# Editing an antibody Fv against a Chloroflexota response regulator

The binder covers a patch of helix and loop on a response regulator transcription factor from Chloroflexota, whose sequence here may represent a single domain. Lysines and arginines cluster on this surface, alongside nonpolar side chains and a few acidic ones. All structures are computed, and the effect of each edit is inferred from those predictions rather than measured.

Target: MPATILIVEDHDVVRKSLREWLGAVFPSFDLVEAATGEEAVTLARERPLRAVVMDIGLPQMSGIEATRRIKQAAPATEVVILTIHEGAAYRADATAAGASAYVPKRKMRALLVPTLTALLRTQEESCAAA

Starting Fv: VH: EVQLVESGGGLIQPGGSLRLSCVVSGFDVELDIMSWIRQAPGKGLEWVSVIWMDDKIYYADSVKGRFTISRDSSQNTLYLQMNSLRAEDTAVYYCARDDNGFNAWGQGTLVTVSS VL: DIQMTQSPSPLSASVGDRVTITCQASQDIGKDLNWYQQKPGKAPKLLIHDANNLQAGVPSRFSGSGSGTDFTFTISSLQPEDIATYYCQQYDGSSATFGGGTKVEIK

Backbone model:
Amino acid sequence: MPATILIVEDHDVVRKSLREWLGAVFPSFDLVEAATGEEAVTLARERPLRAVVMDIGLPQMSGIEATRRIKQAAPATEVVILTIHEGAAYRADATAAGASAYVPKRKMRALLVPTLTALLRTQEESCAAA
Amino acid sequence: EVQLVESGGGLIQPGGSLRLSCVVSGFDVELDIMSWIRQAPGKGLEWVSVIWMDDKIYYADSVKGRFTISRDSSQNTLYLQMNSLRAEDTAVYYCARDDNGFNAWGQGTLVTVSS
Amino acid sequence: DIQMTQSPSPLSASVGDRVTITCQASQDIGKDLNWYQQKPGKAPKLLIHDANNLQAGVPSRFSGSGSGTDFTFTISSLQPEDIATYYCQQYDGSSATFGGGTKVEIK
């Protein structure tokens, strides 16, 4: 059964482009999309998610709040924030909500794939050690 | 290979309008962060505007309400519509890709605003 | 809005000299600072991103350091081809600000 990566982004073109890009890099993973934080939380409760790529600036529920709820429901799920916001306060809020990493969209080409790769490997190593 | 080519600069009277174009190859203009940066003759660099892949747009205060950044993915082209031009808008205008810094630049196009 | 103060401007040095340029931000920007080189008549070129990370293909005589509000750009041994104006640049999600530039000239 392939593990699932959820992509949460309200902009259709960006969300589909992320799915295509990450699908090409992680072909063994099932890629699922959500356009809202509420949808993301629902998906996290309905099925196991290995990782979530989460935008902060979502309609209604912020990605920070969505992260908090996902980590409460599924603490093993890795959440990577991917956002235009770069301020220290946003980073602190993301950390407090349980985010595993914070990737500014300005640095996405350099950081997103290596960040996900490290988190996916580290979780495997932690499970094996336990 | 990444290339950016600006065009549309020229001489214009104050109050006039120009549209600058930046034709891009080697990446998709819609999937990246694109900026306009200008440099007045003999002066430093001044950031002008940015468009993000999610269509968030920001402007420097000096150009708000007069300049409009946009893109056309079918032509892989970034635009800067400049209205109500002033003498202080005289500069070389560069387009640039922001990918952990402005790591790709065009050669620039000169805009001269003079009566 | 973050102000960037860059010094010295201008700077004259001899070939082989160690050149140091400083950039000071009006508030703490962490390591969100880049350095650019611009030769006369050319577009700027990114040399260093995130305060101290050298771009691929940039000679090792160039380096950057600092965090917070105080940043330093160094050319360890000035070469004739390093005659240029150097700019620091900060970014946040909504804007970018360049320093005023430091023109480096050969004595």

Residues are numbered sequentially along each chain, without an antibody numbering scheme. Each mutant is made from, and compared with, the working design, the best found up to that point.

1. The first mutant combines heavy Trp52Phe/Lys56Glu with light Ile29Asp. In CDR-H2, Trp52 lies against target Ile84, Lys105 and Arg106, and Lys56 touches Ile84; light Ile29 has no regular contact with the target. The mutant ranks better and becomes the working design. Phe52 keeps Ile84 and Arg106, Glu56 still meets Ile84, and Asp29 stays clear. Elsewhere, heavy Asp99 gains a salt bridge to target Arg109, and the backbone of light Gly93 and Ser94 hydrogen-bonds to target Arg106. Added negative charge plausibly suits this basic surface, though no single edit can be credited.

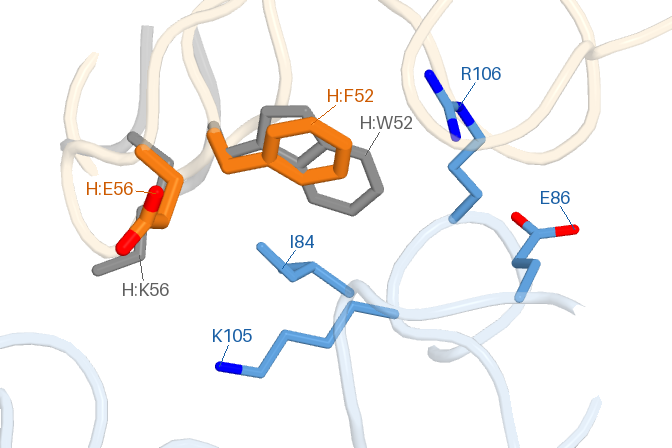
Heavy Trp52Phe/Lys56Glu beside target Ile84, Glu86, Lys105 and Arg106, with old side chains in gray, new ones in orange and target residues in blue. Throughout, dashed lines are the polar contacts of just the one model drawn; a bond that most other predictions lack is treated as absent in the text.

2. Heavy Phe52Tyr/Asp99Gly alters the ring touching target Ile84 and Arg106, along with the CDR-H3 aspartate paired with target Arg109. Binding is predicted to be weaker, and the working design stands. Tyr52 keeps Ile84 and hydrogen-bonds to Arg106, but Gly99 only grazes Arg106. The likelier cost is the missing aspartate, whose removal leaves heavy Arg97 close to the like charge of Arg109.

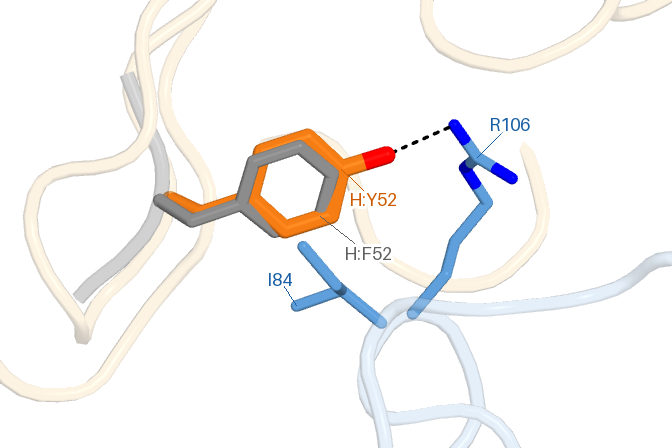
Heavy Phe52Tyr with target Ile84 and Arg106.

3. In heavy Asp32Glu/Phe52Arg, the CDR-H1 aspartate bridging to target Arg109 is lengthened, and the ring against target Ile84 and Arg106 gives way to a basic side chain. This mutant ranks far worse and is dropped. Glu32 preserves the salt bridge, whereas Arg52 hardly reaches Ile84, Glu86 or Arg106. Heavy Asp98 and the CDR-L3 backbone also lose their bonds to Arg106. A flexible cation is probably a poor substitute for a flat ring so near a target arginine.

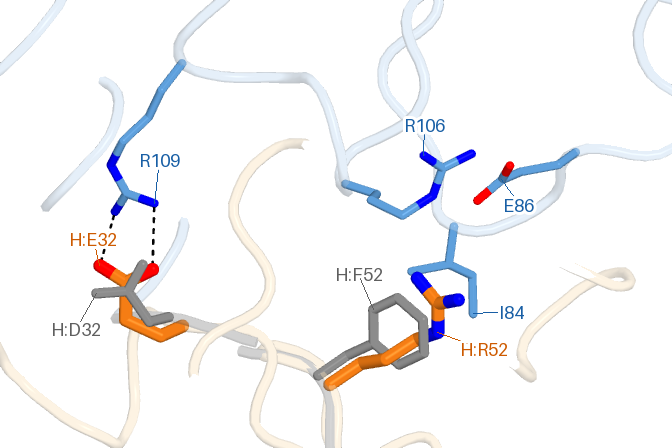
Heavy Phe52Arg/Asp32Glu with target Ile84, Glu86, Arg106 and Arg109.

4. Heavy Asp54Gln/Asp98Ser neutralizes two acids. Asp54 touches target His11 and forms a salt bridge with Lys105, although it sits near target Asp55; Asp98 pairs with target Arg106. The mutant is predicted to bind much more weakly and is set aside. Gln54 retains His11 and hydrogen-bonds to Lys105, while Ser98 has little contact with Arg106. Removing two negative charges opposite a basic patch may explain the decline, but their shares cannot be separated.

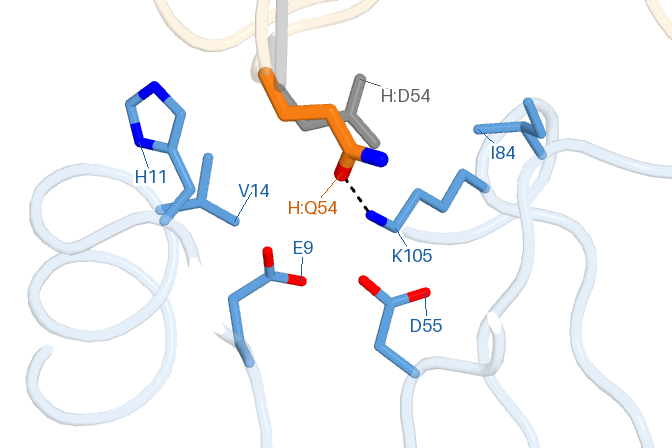
Heavy Asp54Gln among target Glu9, His11, Val14, Asp55, Ile84 and Lys105.

5. Heavy Ile33Phe and light Tyr91Glu replace residues in CDR-H1 and CDR-L3 that both rest against target Arg106. Together they are predicted to be harmless, with about the same ranking, and neither is kept. Phe33 reaches target Lys105 as well as Arg106, and Glu91 adds a salt bridge to Arg106. Meanwhile, heavy Phe52 loses Arg106 and heavy Met53 loses Lys105, so gains and losses may cancel.

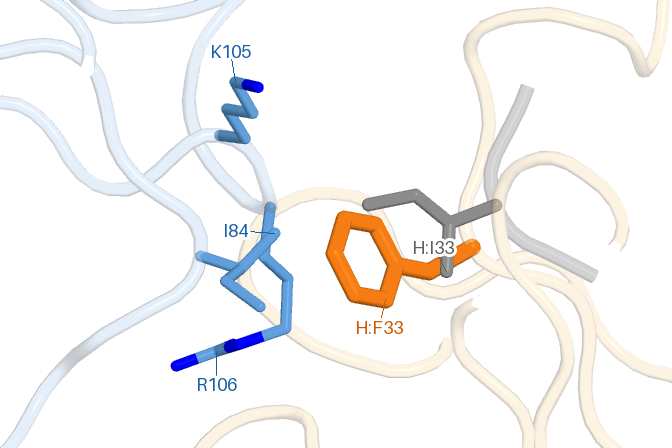
Heavy Ile33Phe with target Ile84, Lys105 and Arg106.

6. Heavy Phe52Tyr returns, now with light Asp92Glu. Phe52 contacts target Ile84 and Arg106, while Asp92, in CDR-L3, has no lasting partner on the target. The pair is predicted to be helpful, and both edits enter the working design. Tyr52 rests on Ile84, and Glu92 remains out of contact. Heavy Leu31 gains target Val13 and light Asp32 bridges to Arg106, but heavy Asp54 and Asp98 lose their salt bridges. These contacts do not clearly explain the gain. The result does suggest that Asp99Gly was the liability in mutant 2, and that the acids removed in mutant 4 offer something beyond fixed ion pairs.

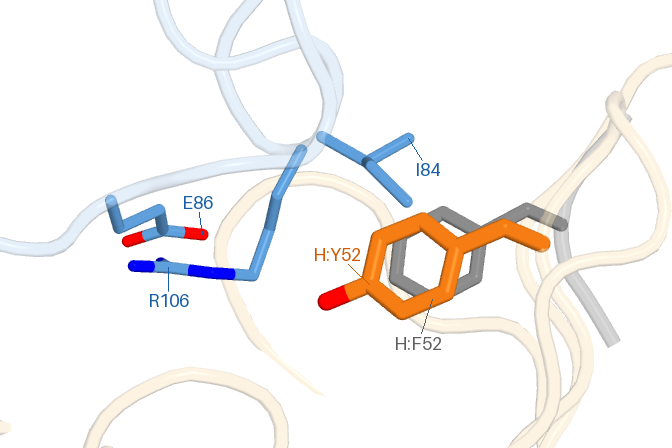
Heavy Phe52Tyr with target Ile84, Glu86 and Arg106.

7. The next mutant pairs heavy Asp32Asn with light Ala96Trp. Asp32 forms a salt bridge with target Arg109, and Ala96, in CDR-L3, makes no steady target contact. Predicted binding is tighter, so this becomes the working design. Asn32 hydrogen-bonds to Arg109, and Trp96 just brushes target Arg106. Around them, the heavy Leu31 backbone bonds to Arg109, heavy Met53 reaches target Met108, and light Tyr91 meets target Glu86. The loops appear to seat more closely, through the amide, the bulky indole or both.

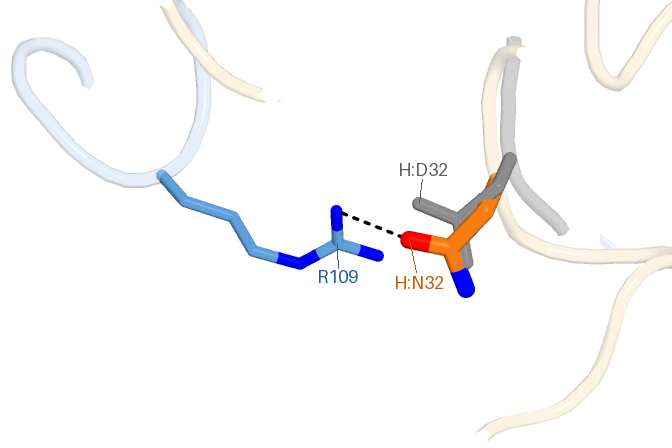
Heavy Asp32Asn with target Arg109.

8. Heavy Met53Phe/Phe102Arg changes a CDR-H2 methionine nestled against target Val14 and Met108, and a CDR-H3 phenylalanine with no consistent target contact. The mutant ranks far worse and is discarded. Phe53 keeps both partners and adds target Lys105, but Arg102 lies near the like charge of target Arg109. Heavy Asn32 loses its hydrogen bond to Arg109, and heavy Leu31 leaves target Val13 and Ser17. Either a rigid ring at 53 or a disturbed CDR-H3 could have shifted the interface.

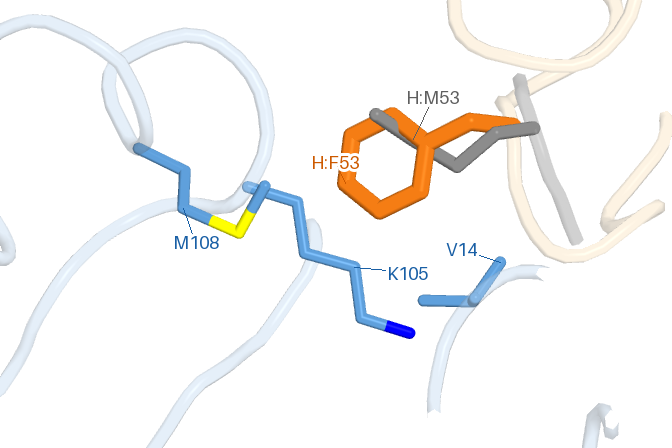
Heavy Met53Phe with target Val14, Lys105 and Met108.

9. Heavy Leu31Asn/Asn32Asp/Met53Phe edits three interface residues. Leu31 covers target Val13 and Ser17, Asn32 bonds to target Arg109, and Met53 touches target Val14 and Met108. The combination is predicted to be harmful and is not adopted. Asp32 restores the salt bridge and Phe53 again adds Lys105, but Asn31 retains only the backbone bond to Arg109. Heavy Glu30 also loses Val13. Uncovering this nonpolar spot on the helix is a plausible cost.

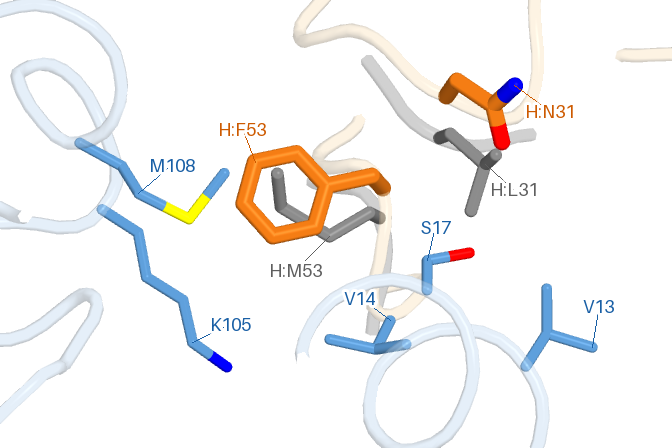
Heavy Met53Phe/Leu31Asn with target Val13, Val14, Ser17, Lys105 and Met108.

10. In heavy Ile33Asn/Met53Phe, the outgoing isoleucine lies along target Arg106, and the methionine against target Val14 and Met108. Much weaker binding is predicted, leaving the working design unchanged. Phe53 makes the same contacts as before, Asn33 scarcely touches Lys105 or Arg106, and heavy Asn100 loses its hydrogen bond to target Lys107. Since phenylalanine was tolerated in mutant 5, position 33 probably needs nonpolar bulk against the arginine's aliphatic stem, though Phe53 may share the blame.

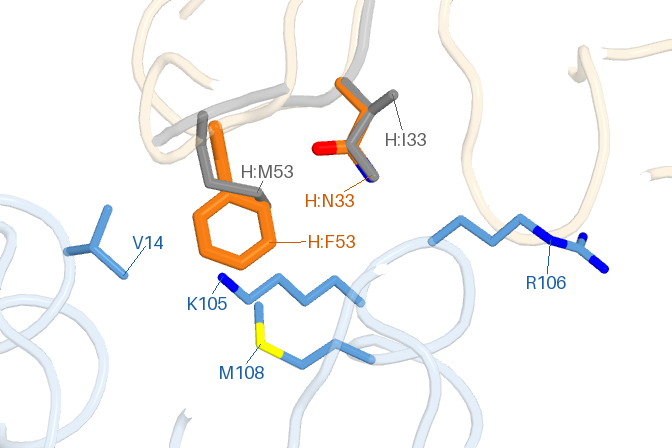
Heavy Met53Phe/Ile33Asn with target Val14, Lys105, Arg106 and Met108.

11. Heavy Phe102Arg is combined with light Lys31Gly, in CDR-L1. Neither original residue touches the target steadily. The mutant ranks far below the working design and is rejected. Gly31 makes no regular contact, while Arg102 again approaches target Arg109. Heavy Asp99 loses Arg109, and heavy Asn100 loses its backbone bond to target Arg106. Phe102 may therefore support the shape of CDR-H3 from behind the interface.

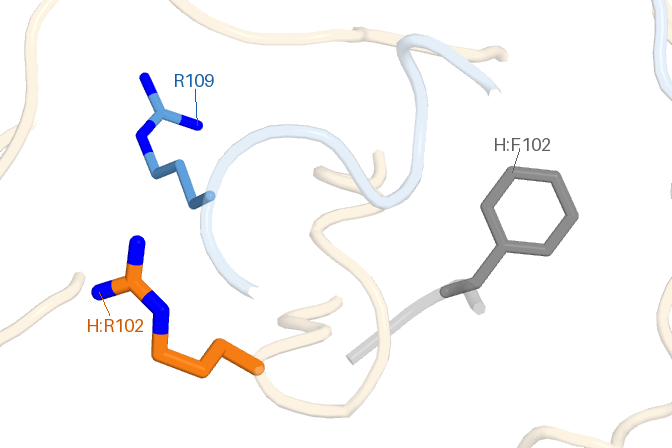
Heavy Phe102Arg near target Arg109, with the old binder laid onto the new pose.

12. Heavy Leu31Asn/Asn100Asp replaces the leucine over target Val13 and Ser17, and a CDR-H3 asparagine that hydrogen-bonds to target Lys107 and, backbone to backbone, to Arg106. These edits are predicted to be very harmful and are left behind. Asn31 bonds to Ser17 and keeps its backbone link to Arg109, but gives up Val13. Asp100 holds the backbone bond and still touches Lys107, yet loses the hydrogen bond to it and forms no salt bridge. The new acid apparently gains no partner to offset these losses.

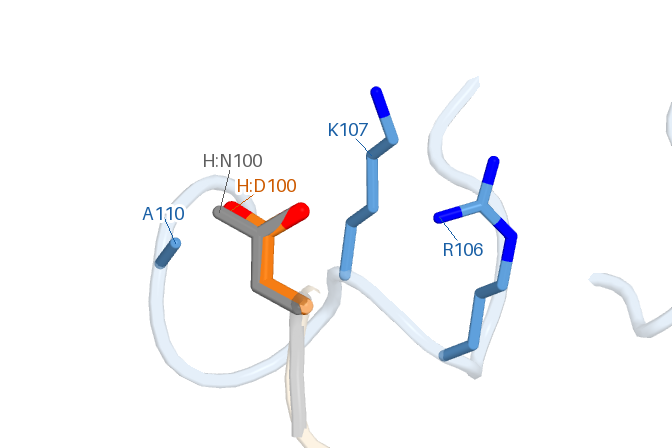
Heavy Asn100Asp with target Arg106, Lys107 and Ala110.

13. Heavy Asn32Asp/Phe102Arg exchanges the amide bonded to target Arg109 and the phenylalanine outside the contact surface. It ranks far worse, and the working design is retained. Asp32 bridges to Arg109, but heavy Leu31, Met53 and Asp99 lose target Val13, Met108 and Arg109, respectively. Here Arg102 has no steady target contact, so direct repulsion cannot account for all three of its poor results. Loss of the phenylalanine's structural support fits them better.

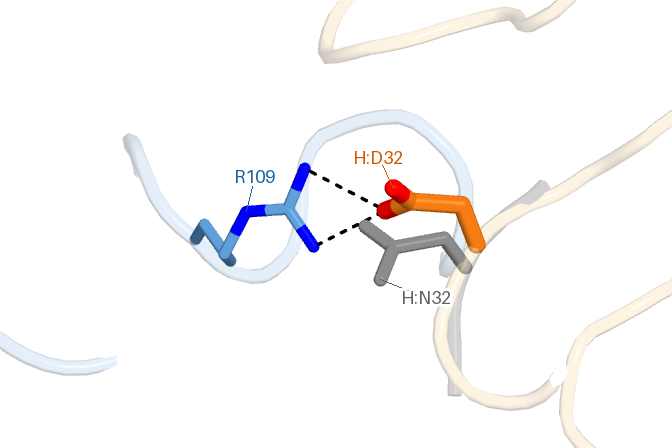
Heavy Asn32Asp with target Arg109.

14. Heavy Tyr52Arg and light Tyr91Leu remove two aromatic rings, the first touching target Ile84 and the second target Glu86 and Arg106. The mutant is predicted to bind far more weakly and is not carried forward. Arg52 still meets Ile84, Leu91 keeps only Arg106, and heavy Asn100 loses its hydrogen bond to target Lys107. As in mutant 3, a positive charge at 52 probably suits this basic neighborhood poorly, although the smaller residue at 91 may contribute.

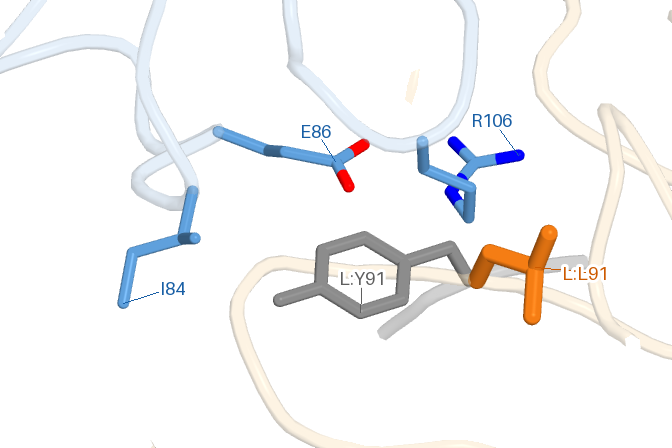
Light Tyr91Leu with target Ile84, Glu86 and Arg106.

The best design overall is mutant 7, which carries heavy Asp32Asn/Trp52Tyr/Lys56Glu and light Ile29Asp/Asp92Glu/Ala96Trp. It ranks far better than the starting Fv, and its interface is predicted with confidence.

Final Fv: VH: EVQLVESGGGLIQPGGSLRLSCVVSGFDVELNIMSWIRQAPGKGLEWVSVIYMDDEIYYADSVKGRFTISRDSSQNTLYLQMNSLRAEDTAVYYCARDDNGFNAWGQGTLVTVSS VL: DIQMTQSPSPLSASVGDRVTITCQASQDDGKDLNWYQQKPGKAPKLLIHDANNLQAGVPSRFSGSGSGTDFTFTISSLQPEDIATYYCQQYEGSSWTFGGGTKVEIK

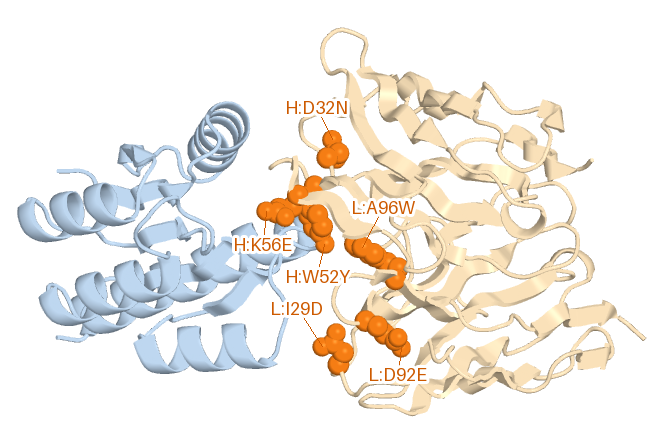
The whole final complex, with the target in pale blue, the binder in pale orange and side chains that differ from the start as orange spheres.

The predictions favor a binder that surrounds the target's basic stretch from Lys105 to Arg109 with acids and amides. Light Asp32 and Asp50 supply salt bridges, heavy Asn32 and Asn100 supply hydrogen bonds, and heavy Asp54, Asp98 and Asp99 appear worth keeping. They also favor nonpolar cover: heavy Leu31 on target Val13, heavy Met53 on Val14 and Met108, a bulky hydrophobic residue at heavy 33 against Arg106, and phenylalanine or tyrosine at heavy 52 against Ile84. Light Tyr91 lies along Arg106, where glutamate also seems tolerable.

The changes to avoid are arginine at heavy 52 or 102, asparagine at heavy 31 or 33, and probably phenylalanine at heavy 53 and aspartate at heavy 100. Each was tested alongside other edits, so these preferences remain inferences. An extra salt bridge does not by itself assure tighter predicted binding, especially when nonpolar contacts or loop support are lost in exchange.